Researcher: The target is the SUKH-4 immunity protein from Actinomycetes: MNGIRFSTDQYRLPTFEVDDQRLRVLGAWLITDVSKHPLVCLDALAMVDDVSQGRPPFEEWSSENYAVSITPEGVTLRNEWVEGEEAGYPLAEFREAVEAYWSFLAGLPENPHLVREHRPDLPEWEADLLNWEGKWGRPHPYRGRLF

The starting nanobody, numbered sequentially along its chain, is: EVQLVESGGGLVQPGGSLRLSCAASGFRISKAYMSWVRQAPGKGLEWIGRIEQYDYKYYNPSLKSLVTISRDNSKNTLYLQMNSLRAEDTATYYCAREVLEVVGEHGGTIQYMAYWGQGTTVTVSS

A model of the two together, with the target as the first chain:
């Protein structure tokens, strides 16, 4: 349980709520920068797993609104557009939030206006997984864990 | 400062093709939600489509077979390719940056077109 509640609005767009304001930046990053995109979520999960397994940290992963640093000591999120909007989280807390968000995305119906060019015969998340594995030349570390 | 500048409009014959450009500055187009919208004379706005991070693309179903959205991240430029143009495609074409914004201290988000270009006019005529 990560303290962030995910839902969709009346137009089926992702949104979030938190009781604890400390988690606001994490929720914001998930909604704005991971958004509806399984491929971005796969990148984040793999980076966290790699760092957890002793690979070098990812000090400058940049997404739409945030610079993200993933290290064994924790994850920092810094909004590149809003001064002072930044936060740090323990690696395990960040991991659990991203895993929860993946589960939320996997439960959503596919957007009928999305045009997919790669493997439109497969569910979006599965096509994205194959695209990720092709790009990086290895199985995703979350195979058999979340999918 | 966020700026969007469309170009490539003009007069084209029916059945022709045209590529519109939208040069962006003040942000990275590769990480943004970018849309094309058009407005025919005397009509309301018509959404054409959107490209998002990782090249996820969404199209208005009625225009899907006629247009292609793409971008060149090295030039920070969005494109709209239009084919088999007809008189009804005569319009001013706008690019826009959509923003997905957290609106409250406890969460909540909205999505809207926050930045617009001034448009480029396409006239399809013999």
């Amino acid at each position: 349980m990560n303290g962030i509640r995910f839902s969709t609005d009346q137009y089926r767009l992702p949104t979030f709520e938190v009781d604890d304001q400390r988690l606001r930046v994490l929720g914001a990053w998930l909604i704005t920068d991971v958004s509806k995109h399984p491929l971005v979520c796969l990148d984040a999960l793999a980076m966290v797993d790699d760092v957890s397994q002793g690979r070098p940290p990812f000090e400058e992963w940049s997404s739409e609104n945030y610079a993200v640093s993933i290290t064994p000591e924790g994850v920092t999120l810094r909004n590149e557009w809003v001064e002072g909007e930044e936060a740090g989280y323990p690696l395990a807390e960040f991991r659990e939030a991203v895993e929860a968000y993946w589960s939320f995305l996997a439960g959503l119906p596919e957007n009928p206006h999305l045009v997919r060019e790669h493997r439109p015969d497969l569910p979006e998340w599965e096509a994205d997984l194959l695209n990720w594995e092709g790009k990086w030349g290895r199985p995703h570390p979350y195979r058999g864990r979340l999918f | 400062e966020v700026q969007l500048v469309e170009s490539g409009g003009g007069l084209v014959q029916p059945g022709g093709s045209l590529r519109l450009s939208c040069a962006a500055s003040g942000f990275r187009i590769s990480k943004a939600y970018m849309s094309w919208v058009r407005q025919a004379p005397g009509k309301g706005l018509e959404w054409i489509g959107r490209i998002e991070q990782y090249d996820y693309k969404y199209y208005n179903p009625s225009l899907k077979s006629l247009v292609t959205i793409s971008r060149d991240n090295s030039k920070n430029t969005l494109y709209l390719q239009m084919n088999s143009l007809r008189a009804e495609d005569t319009a001013t074409y706008y690019c826009a940056r959509e923003v997905l914004e957290v609106v409250g201290e406890h969460g909540g988000t909205i999505q809207y077109m926050a930045y617009w270009g001034q448009g480029t006019t396409v006239t399809v005529s013999s």

Modeller: All structures and binding outcomes here come from computed models of the complex, not from measurements.

Researcher: What happens when the binder's CDR2 takes the substitution Glu52 to Trp?

Modeller: The modelled interaction stays about the same. Glu52 forms a salt bridge with target Lys36 and a hydrogen bond with His37. Trp gives these up and lies against His37 and Val40. Nearby, binder Tyr54 and Tyr56 lose some contacts, while positions 56 to 58 gain hydrogen bonds, so gains and losses may cancel. The starting design remains the template, the best design so far, on which each step builds.

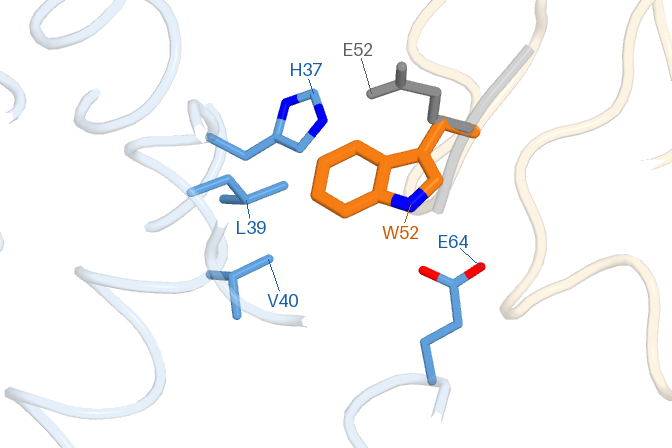
Glu52 to Trp, with the old binder laid onto the new pose, shows the old side chain in gray, the new one in orange and target His37, Leu39, Val40 and Glu64 in blue. Here and below, any dashes link polar atoms that lie close in one sampled model; the discussion ignores those that don't recur across predictions.

Researcher: And Tyr33 to Thr, in CDR1?

Modeller: It comes out level in the prediction and is not kept. The tyrosine rests against target Glu64, whereas threonine hydrogen-bonds to that residue through its backbone. One modest contact seems to replace another, suggesting that the ring is dispensable.

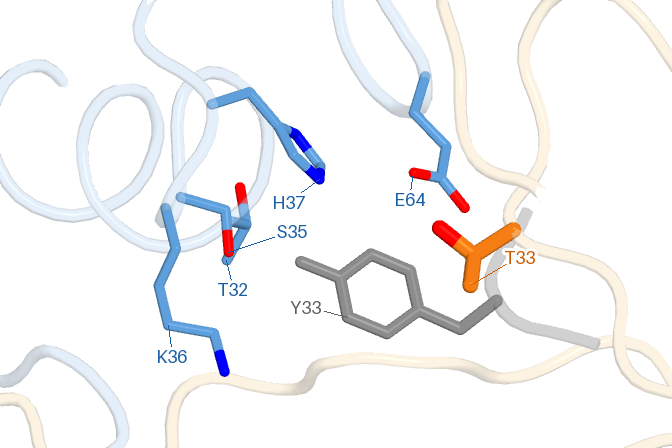
Tyr33 to Thr is shown with target Thr32, Ser35, Lys36, His37 and Glu64.

Researcher: What does Tyr54 to Leu do in CDR2?

Modeller: The modelled interaction gets weaker. Tyr54 lies against target Leu39 and Val40 and hydrogen-bonds to Asp43, matching a hydrophobic patch with a polar edge. Leucine is hydrophobic but lacks both the broad ring and the hydroxyl. That is a plausible cause, though the variant cannot be placed reliably enough to read its contacts.

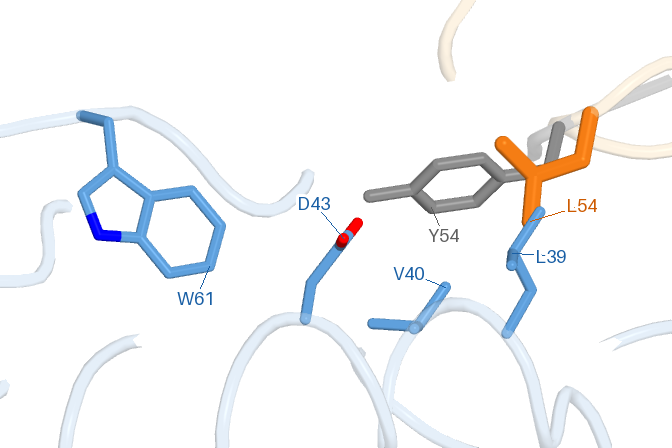
Tyr54 to Leu appears beside target Leu39, Val40, Asp43 and Trp61.

Researcher: The next step combines Ala32 to Val in CDR1 with Gly104 to Arg in CDR3. How does it fare?

Modeller: The pair is computed to be unfavorable. Ala32 only grazes target Glu64, and the backbone of Gly104 hydrogen-bonds to target Arg24. Valine adds bulk, while arginine adds charge and restricts a flexible backbone. Either could disturb its loop, but the variant's placement is uncertain and the effects cannot be separated.

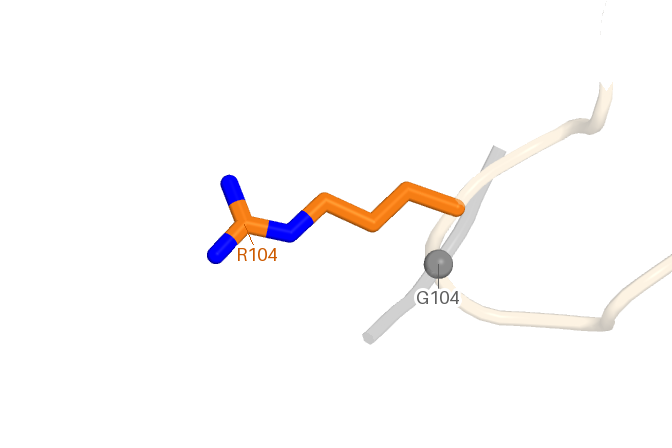
Gly104 to Arg is shown with no target residue close enough to be drawn.

Researcher: What about Tyr58 to Gln in CDR2, together with Val102 to Asn in CDR3?

Modeller: That design comes out behind in the prediction. Tyr58 sits against target Asn111, His113 and Leu114, and Val102 against target Ala28. Both substitutions put a polar amide where a ring or hydrophobic group provides packing. Lost packing is a reasonable guess, with no dependable structure to confirm it.

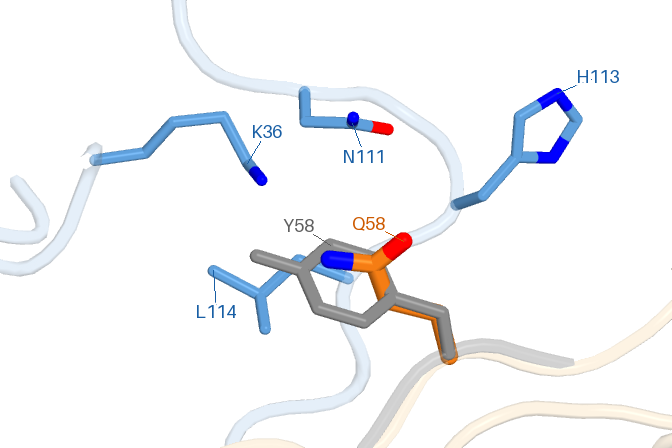
Tyr58 to Gln, with the variant laid onto the earlier design's pose, is shown near target Lys36, Asn111, His113 and Leu114.

Researcher: And Val102 to Gln on its own?

Modeller: The predicted interaction weakens. The new contacts are unresolved, but here the loss belongs to position 102 alone. Valine's partner, Ala28 on a target helix, offers a small nonpolar surface that probably suits a compact hydrophobic side chain better than an amide. The previous step's asparagine fits that reading.

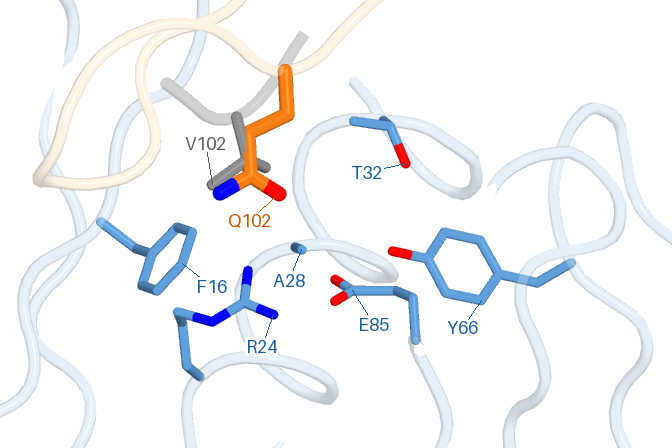
Val102 to Gln is drawn with target residues including Phe16, Arg24, Ala28 and Thr32.

Researcher: How about Phe27 to Leu in CDR1 with Glu52 to Gln in CDR2?

Modeller: Together they are computed to be unfavorable, and no clear binding arrangement emerges. Phe27 only brushes target Trp81. Gln52 lacks the charge for the salt bridge to target Lys36, but tryptophan also gives up that bridge without a net penalty. The contacts therefore do not settle the cause.

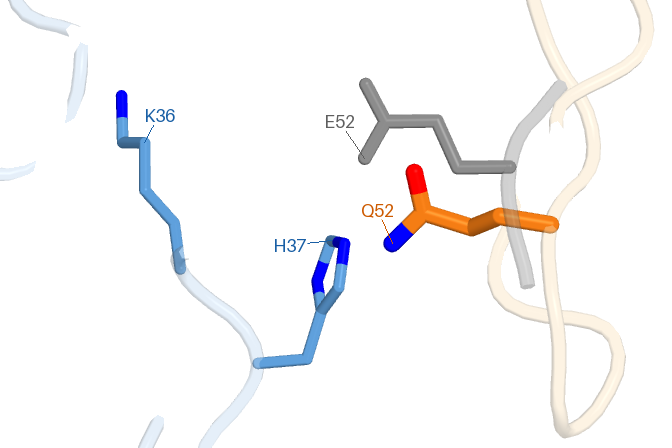
Glu52 to Gln appears with target Lys36 and His37.

Researcher: What follows from Lys57 to Met in CDR2 and Gly107 to Ile in CDR3?

Modeller: The modelled interaction gets weaker. Lys57 makes a backbone-to-backbone hydrogen bond with target Val115, which methionine could in principle keep. Gly107 sits at the edge of target Phe16, and a branched isoleucine might crowd or stiffen the loop. Without a trustworthy placement, neither substitution can be singled out.

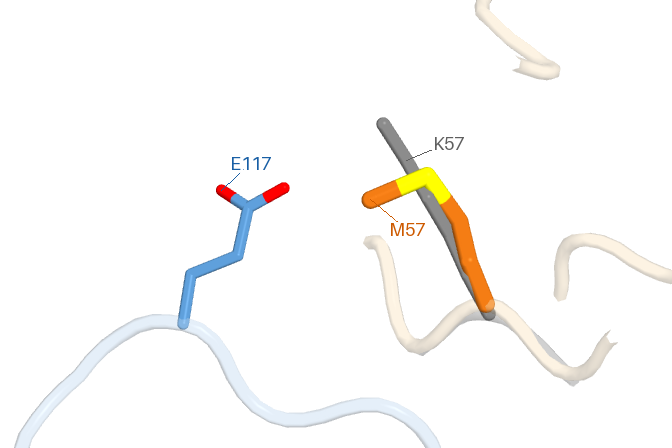
Lys57 to Met, with the variant laid onto the earlier design's pose, is shown beside target Glu117.

Researcher: Suppose Gly104 to Arg is paired with Thr109 to Tyr, both in CDR3?

Modeller: The prediction is essentially unchanged. Thr109 hydrogen-bonds to the backbone of target Pro14 and touches Ile31. Tyrosine spreads over Leu13, Pro14 and Ile31 and hydrogen-bonds to target Ser35. Meanwhile, Arg104 finds no steady partner in place of glycine's bond to target Arg24, and binder His106 loses its bond to the backbone of target Val18. These changes may offset each other, and the template stays.

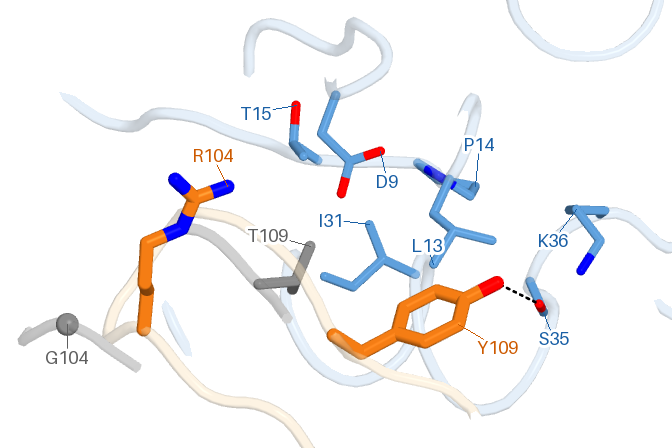
Thr109 to Tyr and Gly104 to Arg are shown with target residues including Leu13, Pro14, Ile31 and Ser35.

Researcher: What about Tyr54 to Asp in CDR2, plus Gly108 to Pro in CDR3?

Modeller: This pair falls behind in the prediction, with its position on the target uncertain. Aspartate removes the ring that covers target Leu39 and Val40 and would bring a negative charge near Asp43. That agrees with the leucine result, although proline could also contribute by constraining the loop where Gly108 skims target Thr15.

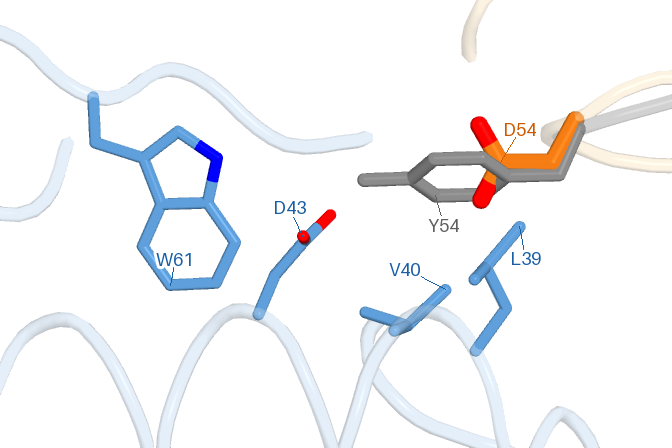
Tyr54 to Asp, with the variant laid onto the earlier design's pose, appears with target Leu39, Val40, Asp43 and Trp61.

Researcher: And Phe27 to His in CDR1 with Gly107 to Ser in CDR3?

Modeller: They make no appreciable difference to the modelled interaction and are not carried forward. Histidine, like phenylalanine, hardly reaches target Trp81. Serine keeps glycine's faint contact with target Phe16 and just brushes Thr15 and Ile31. Both positions seem peripheral enough to accept these modest changes in size.

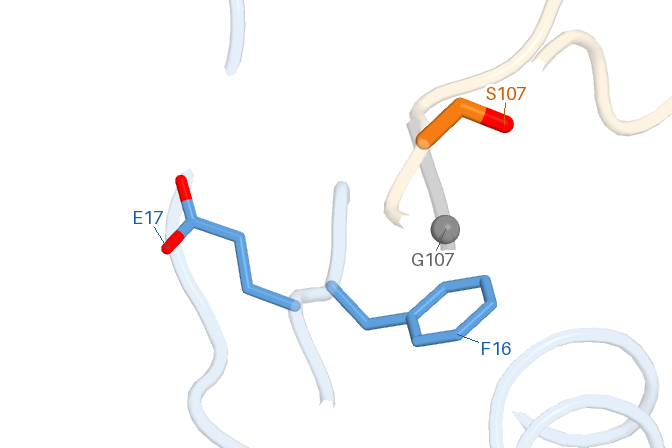
Gly107 to Ser is drawn beside target Phe16 and Glu17.

Researcher: How does Gln53 to His fare in CDR2?

Modeller: It is computed to be unfavorable. Gln53 has only glancing contacts with target Asp33, His37, Val40 and Glu64, and the histidine variant has no reliable bound structure. Such light contacts do not explain the loss.

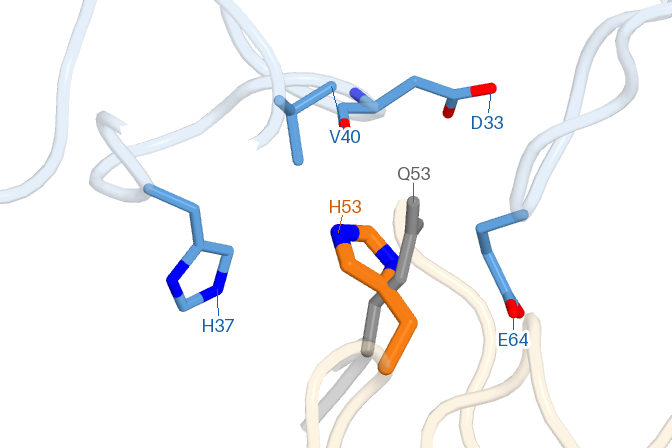
Gln53 to His is shown among target Asp33, His37, Val40 and Glu64.

Researcher: What does Glu105 to Tyr do in CDR3?

Modeller: It weakens the modelled interaction. Glu105 leans on target Gln21, and where tyrosine would sit is unclear. A flexible, charged side chain may suit this polar spot better than a bulky ring, though the glutamate shows no salt bridge that would account for the difference.

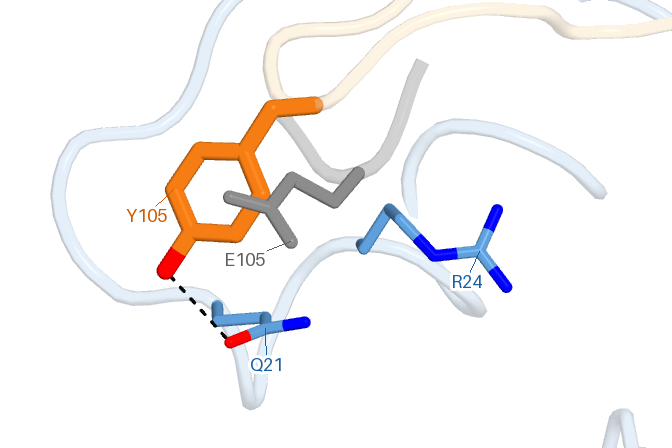
Glu105 to Tyr appears with target Gln21 and Arg24.

Researcher: And Ala32 to Lys in CDR1, combined with Tyr58 to Leu in CDR2?

Modeller: The combination comes out behind in the prediction and cannot be positioned with confidence. Leucine may fail to reproduce the ring's fit against target Asn111, His113 and Leu114, or lysine may be too large where Ala32 grazes target Glu64. Both positions change only in paired steps, so their separate roles remain open.

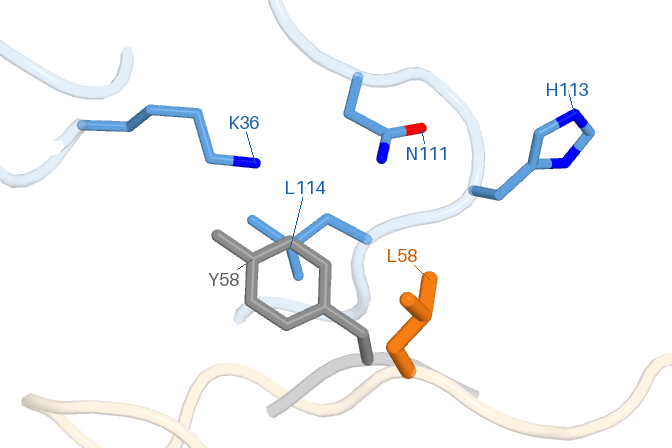
Tyr58 to Leu is shown with target Lys36, Asn111, His113 and Leu114.

Researcher: What happens with Tyr33 to Arg in CDR1?

Modeller: The modelled interaction gets much stronger, and this design becomes the template. Tyrosine merely rests against target Glu64. Arginine keeps that packing, adds a salt bridge to it, and hydrogen-bonds to target Ser35 and the backbone of Thr32. Elsewhere, binder Arg97 gains contact with target Trp81, while binder His106 loses its bond to the target's Val18 backbone. Since threonine here makes little difference, the gain probably comes from arginine's charge and reach rather than from removing the ring.

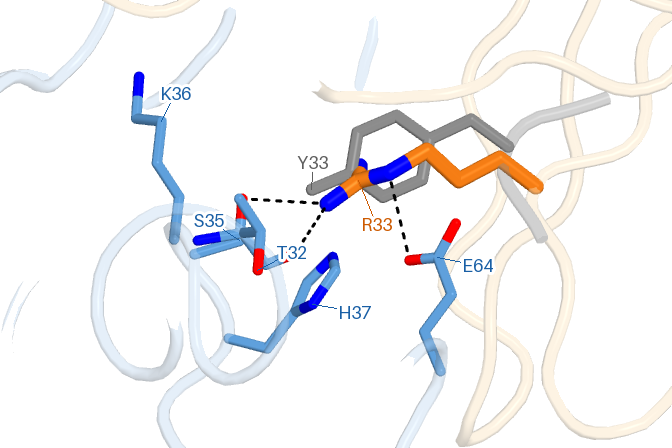
Tyr33 to Arg is drawn with target Thr32, Ser35, Lys36, His37 and Glu64.

Researcher: On that template, what about Gln53 to Tyr in CDR2 and Leu100 to Arg in CDR3?

Modeller: The pair comes out ahead in the prediction, and both are kept. In the Arg33 template, Gln53 touches target Val40 and hydrogen-bonds to the backbones of Asp33 and Glu64. Tyrosine instead fits against Val40, Ser63 and Glu64 and hydrogen-bonds to Trp61, a reach the shorter histidine may lack.

Leu100 lies against target Thr32, whereas arginine forms a salt bridge with Asp9, runs along Leu13 and hydrogen-bonds to the Pro14 backbone. Binder Lys31 also gains a salt bridge to target Glu80, and His106 recovers its bond to target Val18. Binder Arg97 and Thr109 lose their packing against target Trp81 and Ile31, respectively. Both new side chains look well matched, but neither can take the credit alone.

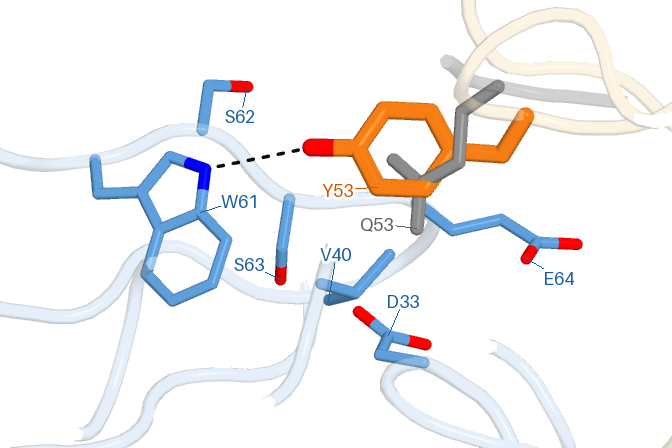
Gln53 to Tyr is shown with target Asp33, Val40, Trp61, Ser62, Ser63 and Glu64.

Researcher: Which design is best overall?

Modeller: The one carrying Tyr33 to Arg, Gln53 to Tyr and Leu100 to Arg. It comes out far ahead of the start in the prediction, with moderate confidence in its modelled interface.

Its sequence is: EVQLVESGGGLVQPGGSLRLSCAASGFRISKARMSWVRQAPGKGLEWIGRIEYYDYKYYNPSLKSLVTISRDNSKNTLYLQMNSLRAEDTATYYCAREVREVVGEHGGTIQYMAYWGQGTTVTVSS

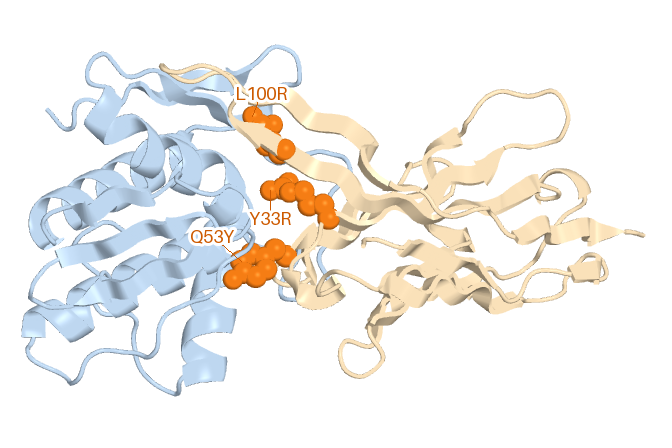
The whole final complex shows the target in pale blue, the binder in pale orange and the side chains that differ from the start as orange spheres.

Researcher: So what does this target want from a binder?

Modeller: The predictions favor long, positive side chains that reach its acidic residues. The clearest case is binder Arg33 at target Glu64, joined by Arg100 at target Asp9 and Lys31 at target Glu80. Placement appears to matter, since binder Arg104 finds no steady partner.

They also favor a tyrosine-rich CDR2 that combines packing with hydrogen bonds. Binder Tyr53, Tyr54 and Tyr56 cover the surface around target Leu39 and Val40 and bond to Trp61, Asp43 and Asp128, respectively. Binder Tyr58 rests on the target loop around His113, which binder residues 57 and 59 hold through their backbones. In CDR3, the models favor a compact hydrophobic residue at 102 against target Ala28, with Gly104 and His106 supplying backbone hydrogen bonds.

On the binder, the predictions argue against leucine at 54, an amide at 102, histidine at 53 and tyrosine at 105. Paired steps suggest, less firmly, keeping the ring at 58 and avoiding bulky or rigid residues at 32, 107 and 108.